# Nanobody variants against a DUF600 protein

The target is a DUF600 domain-containing protein from Pseudomonadota.

Target sequence: MTPEIEALYPEIGQELLNALPSDFRQAWATAELLDDVSGTEVFYQTQQNEYFHIYDGLDDLDDLIFNLREQFKSLKQDVWSTITVWLNEEGRFSIDFGYEDVSDLGTAGARRKDWIKKNIGEHAKINYE

Starting nanobody, numbered sequentially rather than by an antibody scheme: QVQLQESGGGLVQAGGSLRLSCAASGTTLSKNIAGWYRQAPGKEREFVAAILLNGLTIYADSVKGRFTISRDNAKNTVYLQMNSLKPEDTAVYYCAVVIRRRSRRKTDRYWGQGTQVTVSS

Predicted starting complex, target first:
């Protein structure tokens, strides 16, 4: 990793944190990226073990994730198509990259369900307000 | 202009402790993301720890439980307490401040000159 890429990690963490209530237990930011299209979603769990979804108001986080990918592209390395950022109340923090083909918009719903199953749980009750 | 001044590095035996300090001028640390990075010879610079704006601290997995980042707002200084040091912690440690200018697509990053930490077995 270059200093420029590594410097984006705390910024991404900060913008994820900005989207969360003060009593969050853990949170995820996820995005699928194509060259000119991206969309970032946030899920979080509260201290009451309720799950919430955020789709709007994430422009700053989306810009950081897009910039992160542009940094990988400038290095001529394999460029990831998916990202999952995880943060918990204790400061555990991780970024995971995926390389699956996300160009088929007809399967986006299935990919999202699979992501929820893997990261949150198949039977989680998510409040999509 | 932003200036970062690191101190506290040195030679220590494995299992020992050091506390690094980074005094900042030209910016207010409590209003910016502050962190520590390190670079071992022949390796790229890597993330160690950061303090986010609300005070939440984040750590690389390799140092979680051994290192603690903290901030003294009155002194405009960020610290890295390093305990249970291992030879693989040997590196130059850099303080960094990340400032977002009004452009949300641009980030100004300022680095200190670095302080050497050497852990002997």
């Amino acid at each position: 990793m270059t200093p420029e890429i590594e410097a984006l990690y705390p910024e991404i963490g900060q913008e994820l944190l900005n989207a969360l209530p003060s009593d969050f237990r853990q949170a995820w930011a996820t995005a699928e990226l194509l060259d000119d299209v991206s969309g970032t979603e946030v899920f979080y769990q509260t201290q009451q073990n309720e799950y919430f979804h955020i789709y709007d108001g994430l422009d700053d986080l989306d810009d950081l994730i897009f910039n992160l990918r542009e940094q990988f592209k400038s290095l001529k390395q394999d460029v990831w198509s998916t990202i999952t950022v995880w943060l918990n109340e204790e400061g555990r923090f991780s970024i995971d990259f995926g390389y699956e083909d996300v160009s088929d918009l007809g399967t986006a719903g299935a990919r999202r369900k699979d992501w929820i199953k893997k990261n949150i749980g198949e039977h989680a009750k998510i409040n999509y307000e | 202009q932003v200036q970062l001044q690191e101190s506290g590095g040195g030679l220590v035996q494995a299992g020992g402790s050091l506390r690094l300090s980074c005094a900042a001028s030209g910016t207010t640390l409590s209003k910016n993301i502050a962190g520590w990075y390190r670079q071992a010879p022949g390796k790229e610079r890597e993330f160690v720890a950061a303090i986010l704006l609300n005070g939440l601290t984040i750590y690389a997995d390799s140092v979680k439980g051994r290192f603690t980042i903290s901030r003294d707002n009155a002194k405009n200084t960020v610290y890295l307490q390093m305990n249970s040091l291992k030879p693989e912690d040997t590196a130059v440690y850099y303080c960094a401040v990340v400032i977002r200018r009004r452009s949300r697509r641009k980030t100004d990053r300022y680095w200190g000159q670095g302080t050497q930490v050497t852990v002997s077995s």

All structures and effects on binding described here are computed predictions, not laboratory measurements.

## Isoleucine 58 to valine, arginine 105 to asparagine

Applied to the starting design, isoleucine 58 to valine in CDR2 together with arginine 105 to asparagine in CDR3 is predicted to disfavor binding. Neither design can be placed reliably on the target, so contacts offer no explanation, and neither replacement can be singled out. The start remains the working design.

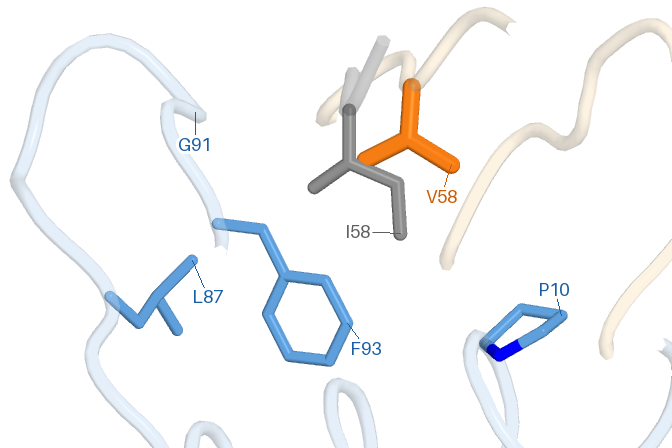
Isoleucine 58 to valine, with the old side chain gray, the new one orange, and target Pro10, Leu87, Gly91 and Phe93 blue. The close-ups each come from a single predicted structure, whose polar contacts are dashed; the text goes by what most predictions agree on, which may be fewer bonds.

## Alanine 34 to threonine, threonine 57 to phenylalanine

In the variant combining alanine 34 to threonine in CDR1 with threonine 57 to phenylalanine in CDR2, the binder's predicted hold on the target is stronger. A well-defined complex appears, yet Thr34 makes no consistent target contact and Phe57 only grazes target Glu90 and Gly91. The benefit may be indirect, perhaps through loop shape, and cannot be assigned to either replacement alone. Both enter the working design.

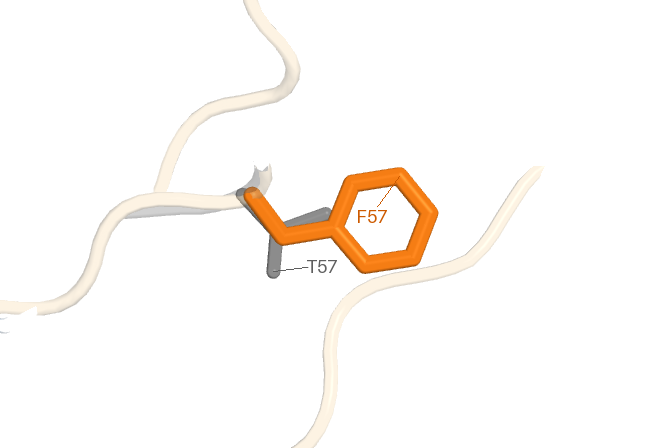
Threonine 57 to phenylalanine, with no target residue near enough to draw.

## Leucine 52 to phenylalanine, phenylalanine 57 to tyrosine

The thing to know about pairing leucine 52 to phenylalanine with phenylalanine 57 to tyrosine, both in CDR2, is that it greatly weakens the modelled interaction. Leu52 rests against the target's helical Pro10, Gln14 and Leu17, whereas the variant has no clear binding position. A ring may be too bulky there, although the hydroxyl added at binder position 57 could also matter. Neither is kept.

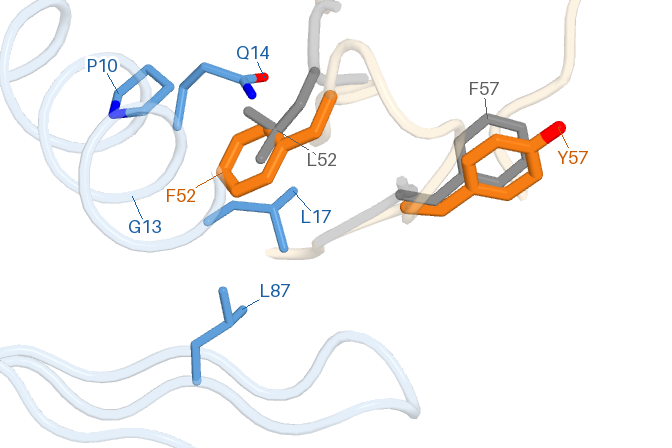
Leucine 52 to phenylalanine and phenylalanine 57 to tyrosine, with target Pro10, Gly13, Gln14, Leu17 and Leu87.

## Tyrosine 59 to aspartate

Applied to the working design, tyrosine 59 to aspartate in CDR2 is expected to disfavor binding. The backbone of Tyr59 hydrogen-bonds to that of Gly91 in a target strand; with aspartate, the complex becomes uncertain. Aspartate is a poor strand former and may unsettle this pairing. Tyr59 stays.

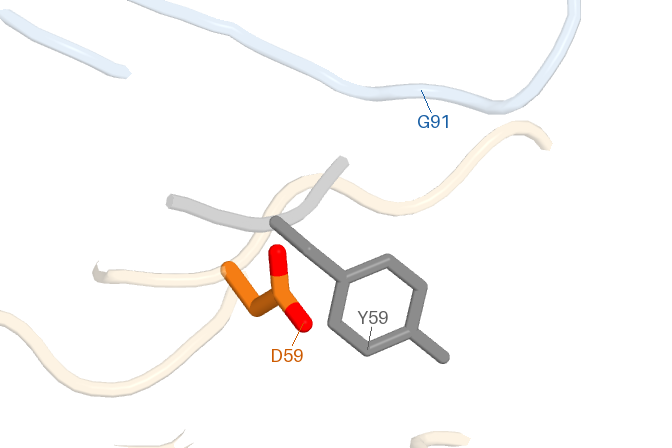
Tyrosine 59 to aspartate, beside target Gly91.

## Threonine 107 to glycine

In the threonine 107 to glycine variant, the binder's computed hold is essentially unchanged. Thr107, in CDR3, only brushes target Glu11, while glycine reaches it with a backbone hydrogen bond. The threonine side chain appears to contribute little at this stage. The working design keeps it.

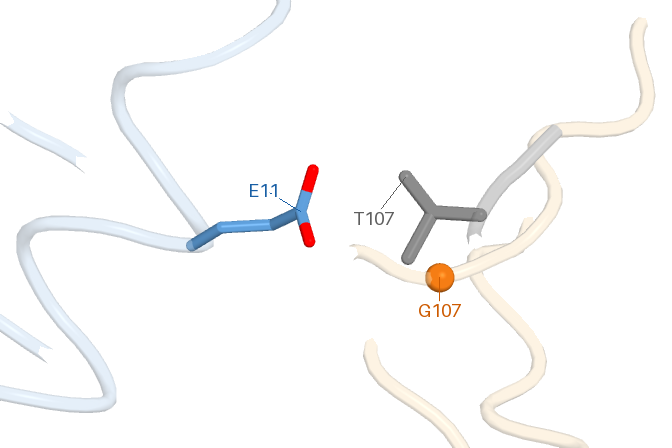
Threonine 107 to glycine, beside target Glu11.

## Tyrosine 59 to leucine

The point about tyrosine 59 to leucine is that it weakens the predicted interaction. The backbone pairing with target Gly91 again gives way to an uncertain placement. Leucine is uncharged, so charge alone cannot explain both losses. Tyrosine's aromatic side chain may support the local backbone better than either alternative, and it is retained.

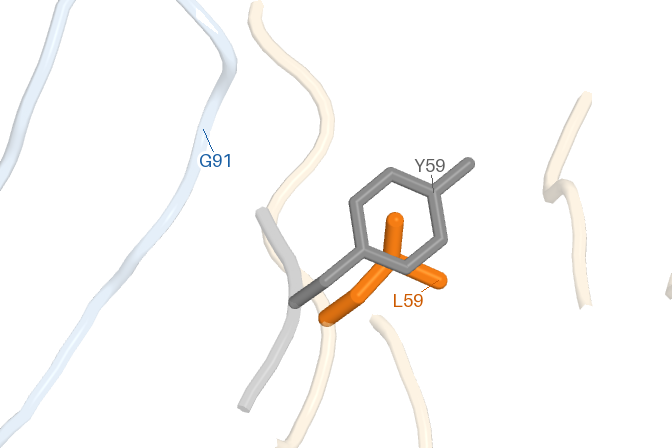
Tyrosine 59 to leucine, beside target Gly91.

## Threonine 107 to phenylalanine

Made in the working design, threonine 107 to phenylalanine is predicted to disfavor binding. Threonine sits lightly against target Glu11, and the variant has no dependable binding position. Since glycine is tolerated, a large hydrophobic ring plausibly fits poorly beside this acidic residue. The replacement is dropped.

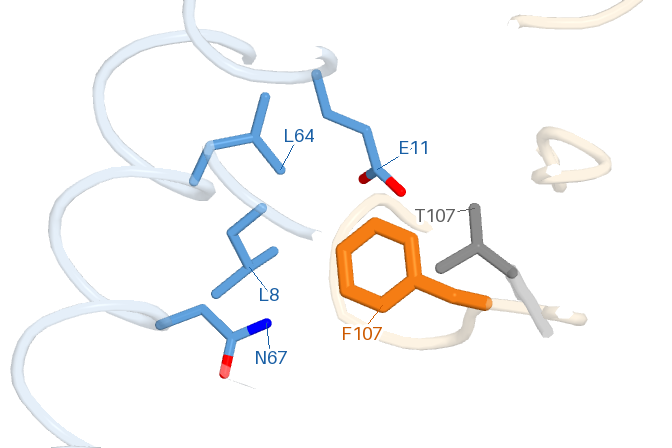
Threonine 107 to phenylalanine, with target Leu8, Glu11, Leu64 and Asn67.

## Leucine 52 to threonine

In the leucine 52 to threonine variant, the binder's modelled hold is much weaker. Leucine's fit against target Pro10, Gln14 and Leu17 gives way to an ill-defined complex. Threonine is shorter and more polar, and probably cannot cover this helix face. Together with the earlier phenylalanine pair, this suggests a need for a nonpolar side chain of about leucine's size. Leu52 stays.

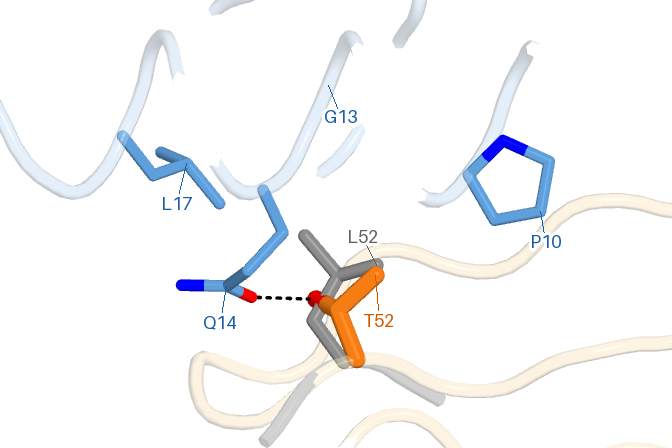
Leucine 52 to threonine, with target Pro10, Gly13, Gln14 and Leu17.

## Valine 98 to isoleucine

The thing to know about valine 98 to isoleucine in CDR3 is that it leaves the predicted interaction about the same. Valine lies against target Glu11, and the longer isoleucine also reaches target Ala7. The extra contact brings no evident benefit, and Val98 remains.

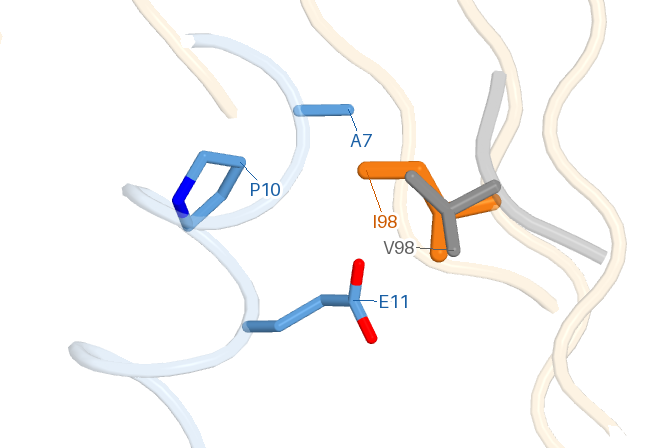
Valine 98 to isoleucine, with target Ala7, Pro10 and Glu11.

## Arginine 109 to histidine

Applied to the working design, arginine 109 to histidine in CDR3 is computed to favor binding. Arginine leans on target Ala7 and forms a salt bridge with target Glu11. Histidine keeps the Ala7 contact without the bridge, so the contacts alone do not explain the gain; a compact ring may simply sit better against the helix. His109 is carried forward.

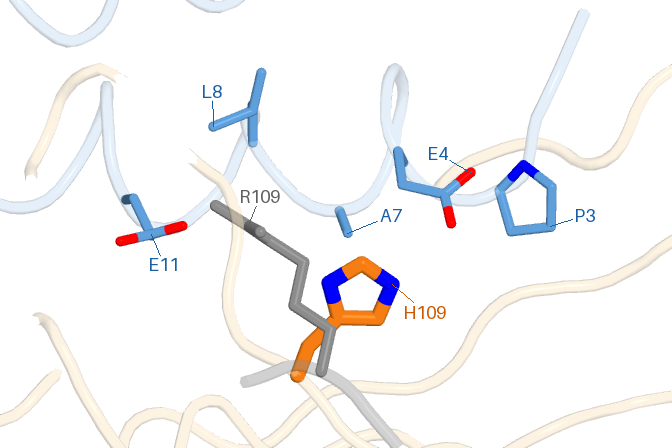
Arginine 109 to histidine, with target Pro3, Glu4, Ala7, Leu8 and Glu11.

## Leucine 56 to phenylalanine

In the leucine 56 to phenylalanine variant, the binder's expected hold is stronger. Leu56, in CDR2, contacts target Leu17 and Leu87. Phenylalanine keeps both and extends to target Phe24 and Gly91. Its broader ring probably covers more of this largely hydrophobic patch between helix and strands. Phe56 joins the working design.

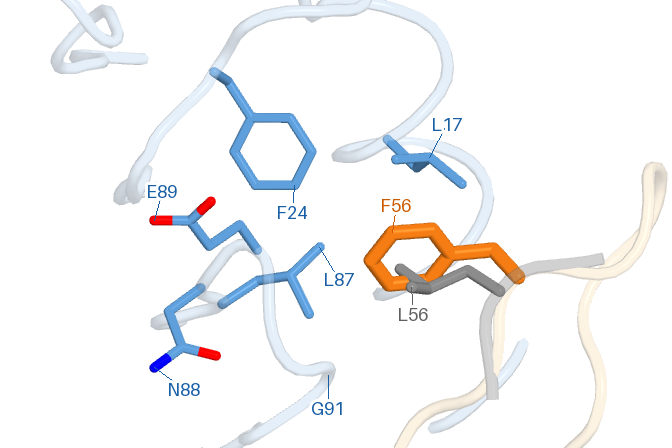
Leucine 56 to phenylalanine, with target Leu17, Phe24, Leu87, Asn88, Glu89 and Gly91.

## Threonine 107 to serine

What matters about threonine 107 to serine is that it strengthens the modelled interaction. In the current working design, Thr107 both presses against target Glu11 and hydrogen-bonds to it; serine keeps only the hydrogen bond. Nearby, binder Arg100 gains a salt bridge with Glu11, while binder Arg104 loses its bridge to target Glu15 and its contacts with target Asp60 and Leu64.

Shedding the methyl while keeping the hydroxyl may let CDR3 settle more favorably. That would fit the neutral result for glycine, which lacks both groups, and the loss with bulky phenylalanine. Ser107 is adopted.

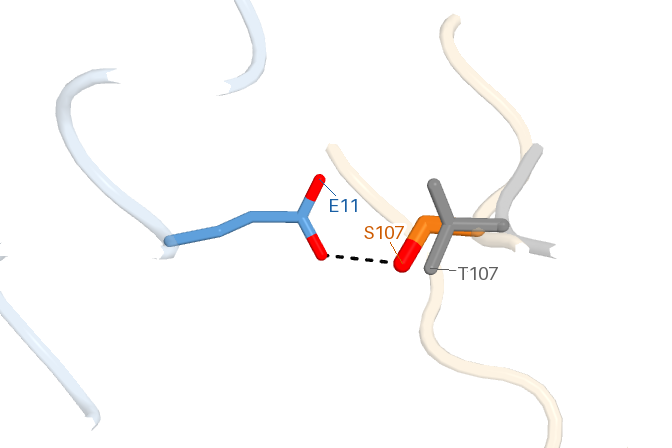
Threonine 107 to serine, beside target Glu11.

## Arginine 104 to threonine

Applied to the working design, arginine 104 to threonine in CDR3 is predicted to be roughly binding-neutral. Neither side chain has a lasting contact with the target. The salt bridge from binder Arg100 to target Glu11 disappears, which suggests that it does not by itself explain the preceding gain. Arg104 is retained.

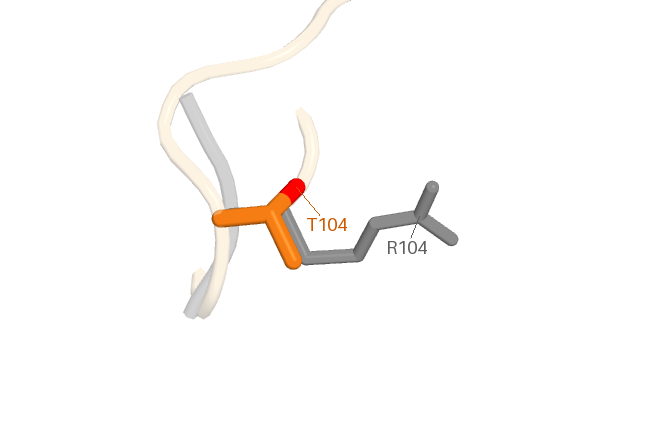
Arginine 104 to threonine, with no target residue near enough to draw.

## Alanine 50 to glutamate

In the alanine 50 to glutamate variant, the binder's predicted hold is far weaker. Ala50, in CDR2, sets its methyl against target Pro10, and with glutamate no reliable complex emerges. A longer, charged side chain probably crowds this nonpolar contact and is costly to bury. Ala50 stays.

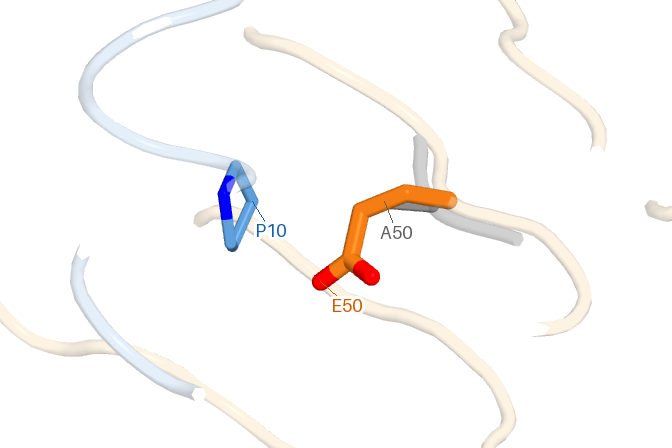
Alanine 50 to glutamate, beside target Pro10.

## Arginine 105 to lysine

The thing to know about arginine 105 to lysine is that it leaves the computed interaction much as it is. Arg105 forms salt bridges with target Asp60 and Asp63, lies against Asp63, and hydrogen-bonds to the backbone of target Asp59. Lysine keeps only the Asp63 bridge. Elsewhere, binder Lys64 loses its contacts with target Glu90 and approaches the like-charged target Arg92.

These losses have surprisingly little effect, so a positive charge near the acidic helix may be enough. The working design keeps Arg105.

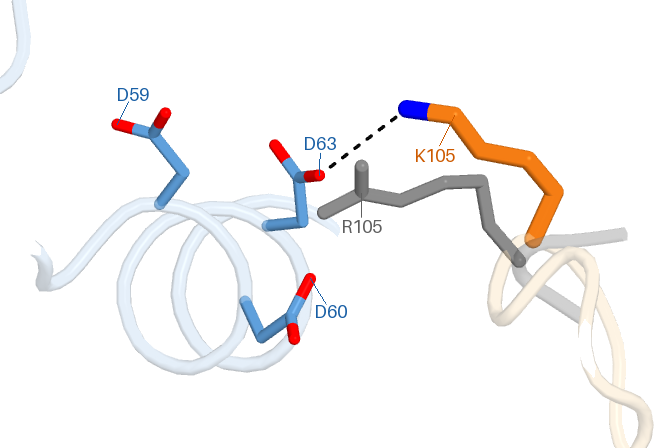
Arginine 105 to lysine, with target Asp59, Asp60 and Asp63.

## Leucine 53 to arginine

Introduced into the working design, leucine 53 to arginine in CDR2 is expected to be about binding-neutral. Both residues rest against target Gln14 and hydrogen-bond to it through their backbone, which may explain the tolerance. Binder Phe56 loses contact with target Glu89, and binder Arg100 loses its bridge to target Glu11, without evident cost. Leu53 remains.

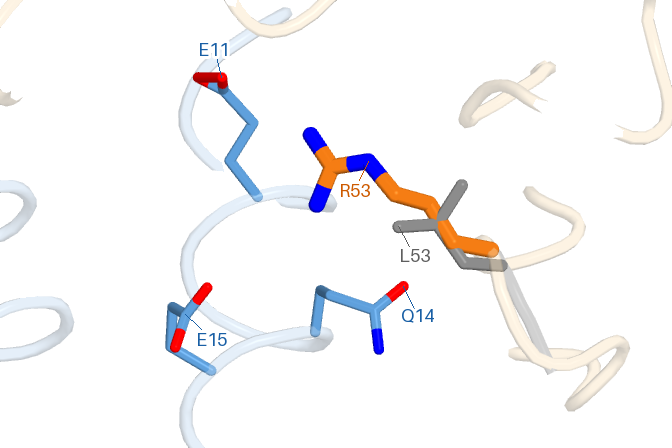
Leucine 53 to arginine, with target Glu11, Gln14 and Glu15.

## The resulting design

The best design carries alanine 34 to threonine, leucine 56 to phenylalanine, threonine 57 to phenylalanine, threonine 107 to serine and arginine 109 to histidine. Its predicted binding is far better than the start's, and its interface is modelled with confidence.

Final sequence: QVQLQESGGGLVQAGGSLRLSCAASGTTLSKNITGWYRQAPGKEREFVAAILLNGFFIYADSVKGRFTISRDNAKNTVYLQMNSLKPEDTAVYYCAVVIRRRSRRKSDHYWGQGTQVTVSS

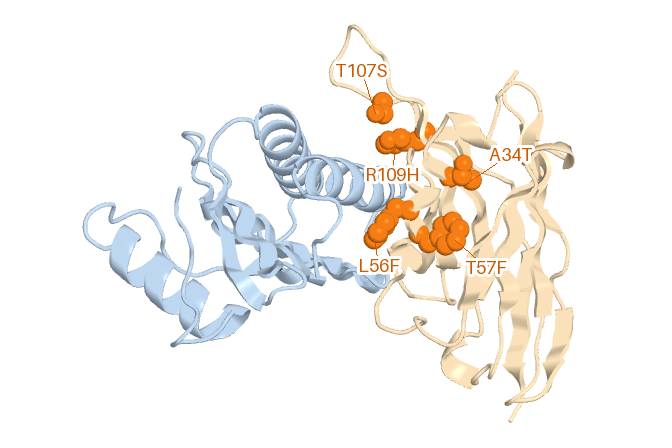
The whole final complex, with the target pale blue, the binder pale orange, and side chains that differ from the start as orange spheres.

## What this target wants from a binder

The predictions favor closely fitted nonpolar side chains in CDR2: small Ala50 against target Pro10, medium-sized Leu52 on the same helix, and aromatic Phe56 over target Leu17, Phe24 and Leu87. Binder Phe47 and Ile58 extend this surface onto target Pro10 and Phe93, although neither is varied alone. Tyrosine is preferred at binder position 59, whose backbone pairs with target Gly91 and Phe93. Binder Thr34 and Phe57 are favored as a pair, despite little direct contact.

In CDR3, the predictions favor compact polar residues near target Glu11, with Ser107 and His109 both hydrogen-bonding to it in the final complex. Either arginine or lysine suits binder position 105, facing target Asp63. Binder positions 53, 98 and 104 tolerate the replacements tried.

The predictions argue against a long acidic side chain at binder position 50, a short polar one at 52, aspartate or leucine at 59, and a bulky ring at 107. Across these variants, side-chain fit appears to be a better guide to predicted binding than salt bridges gained or lost.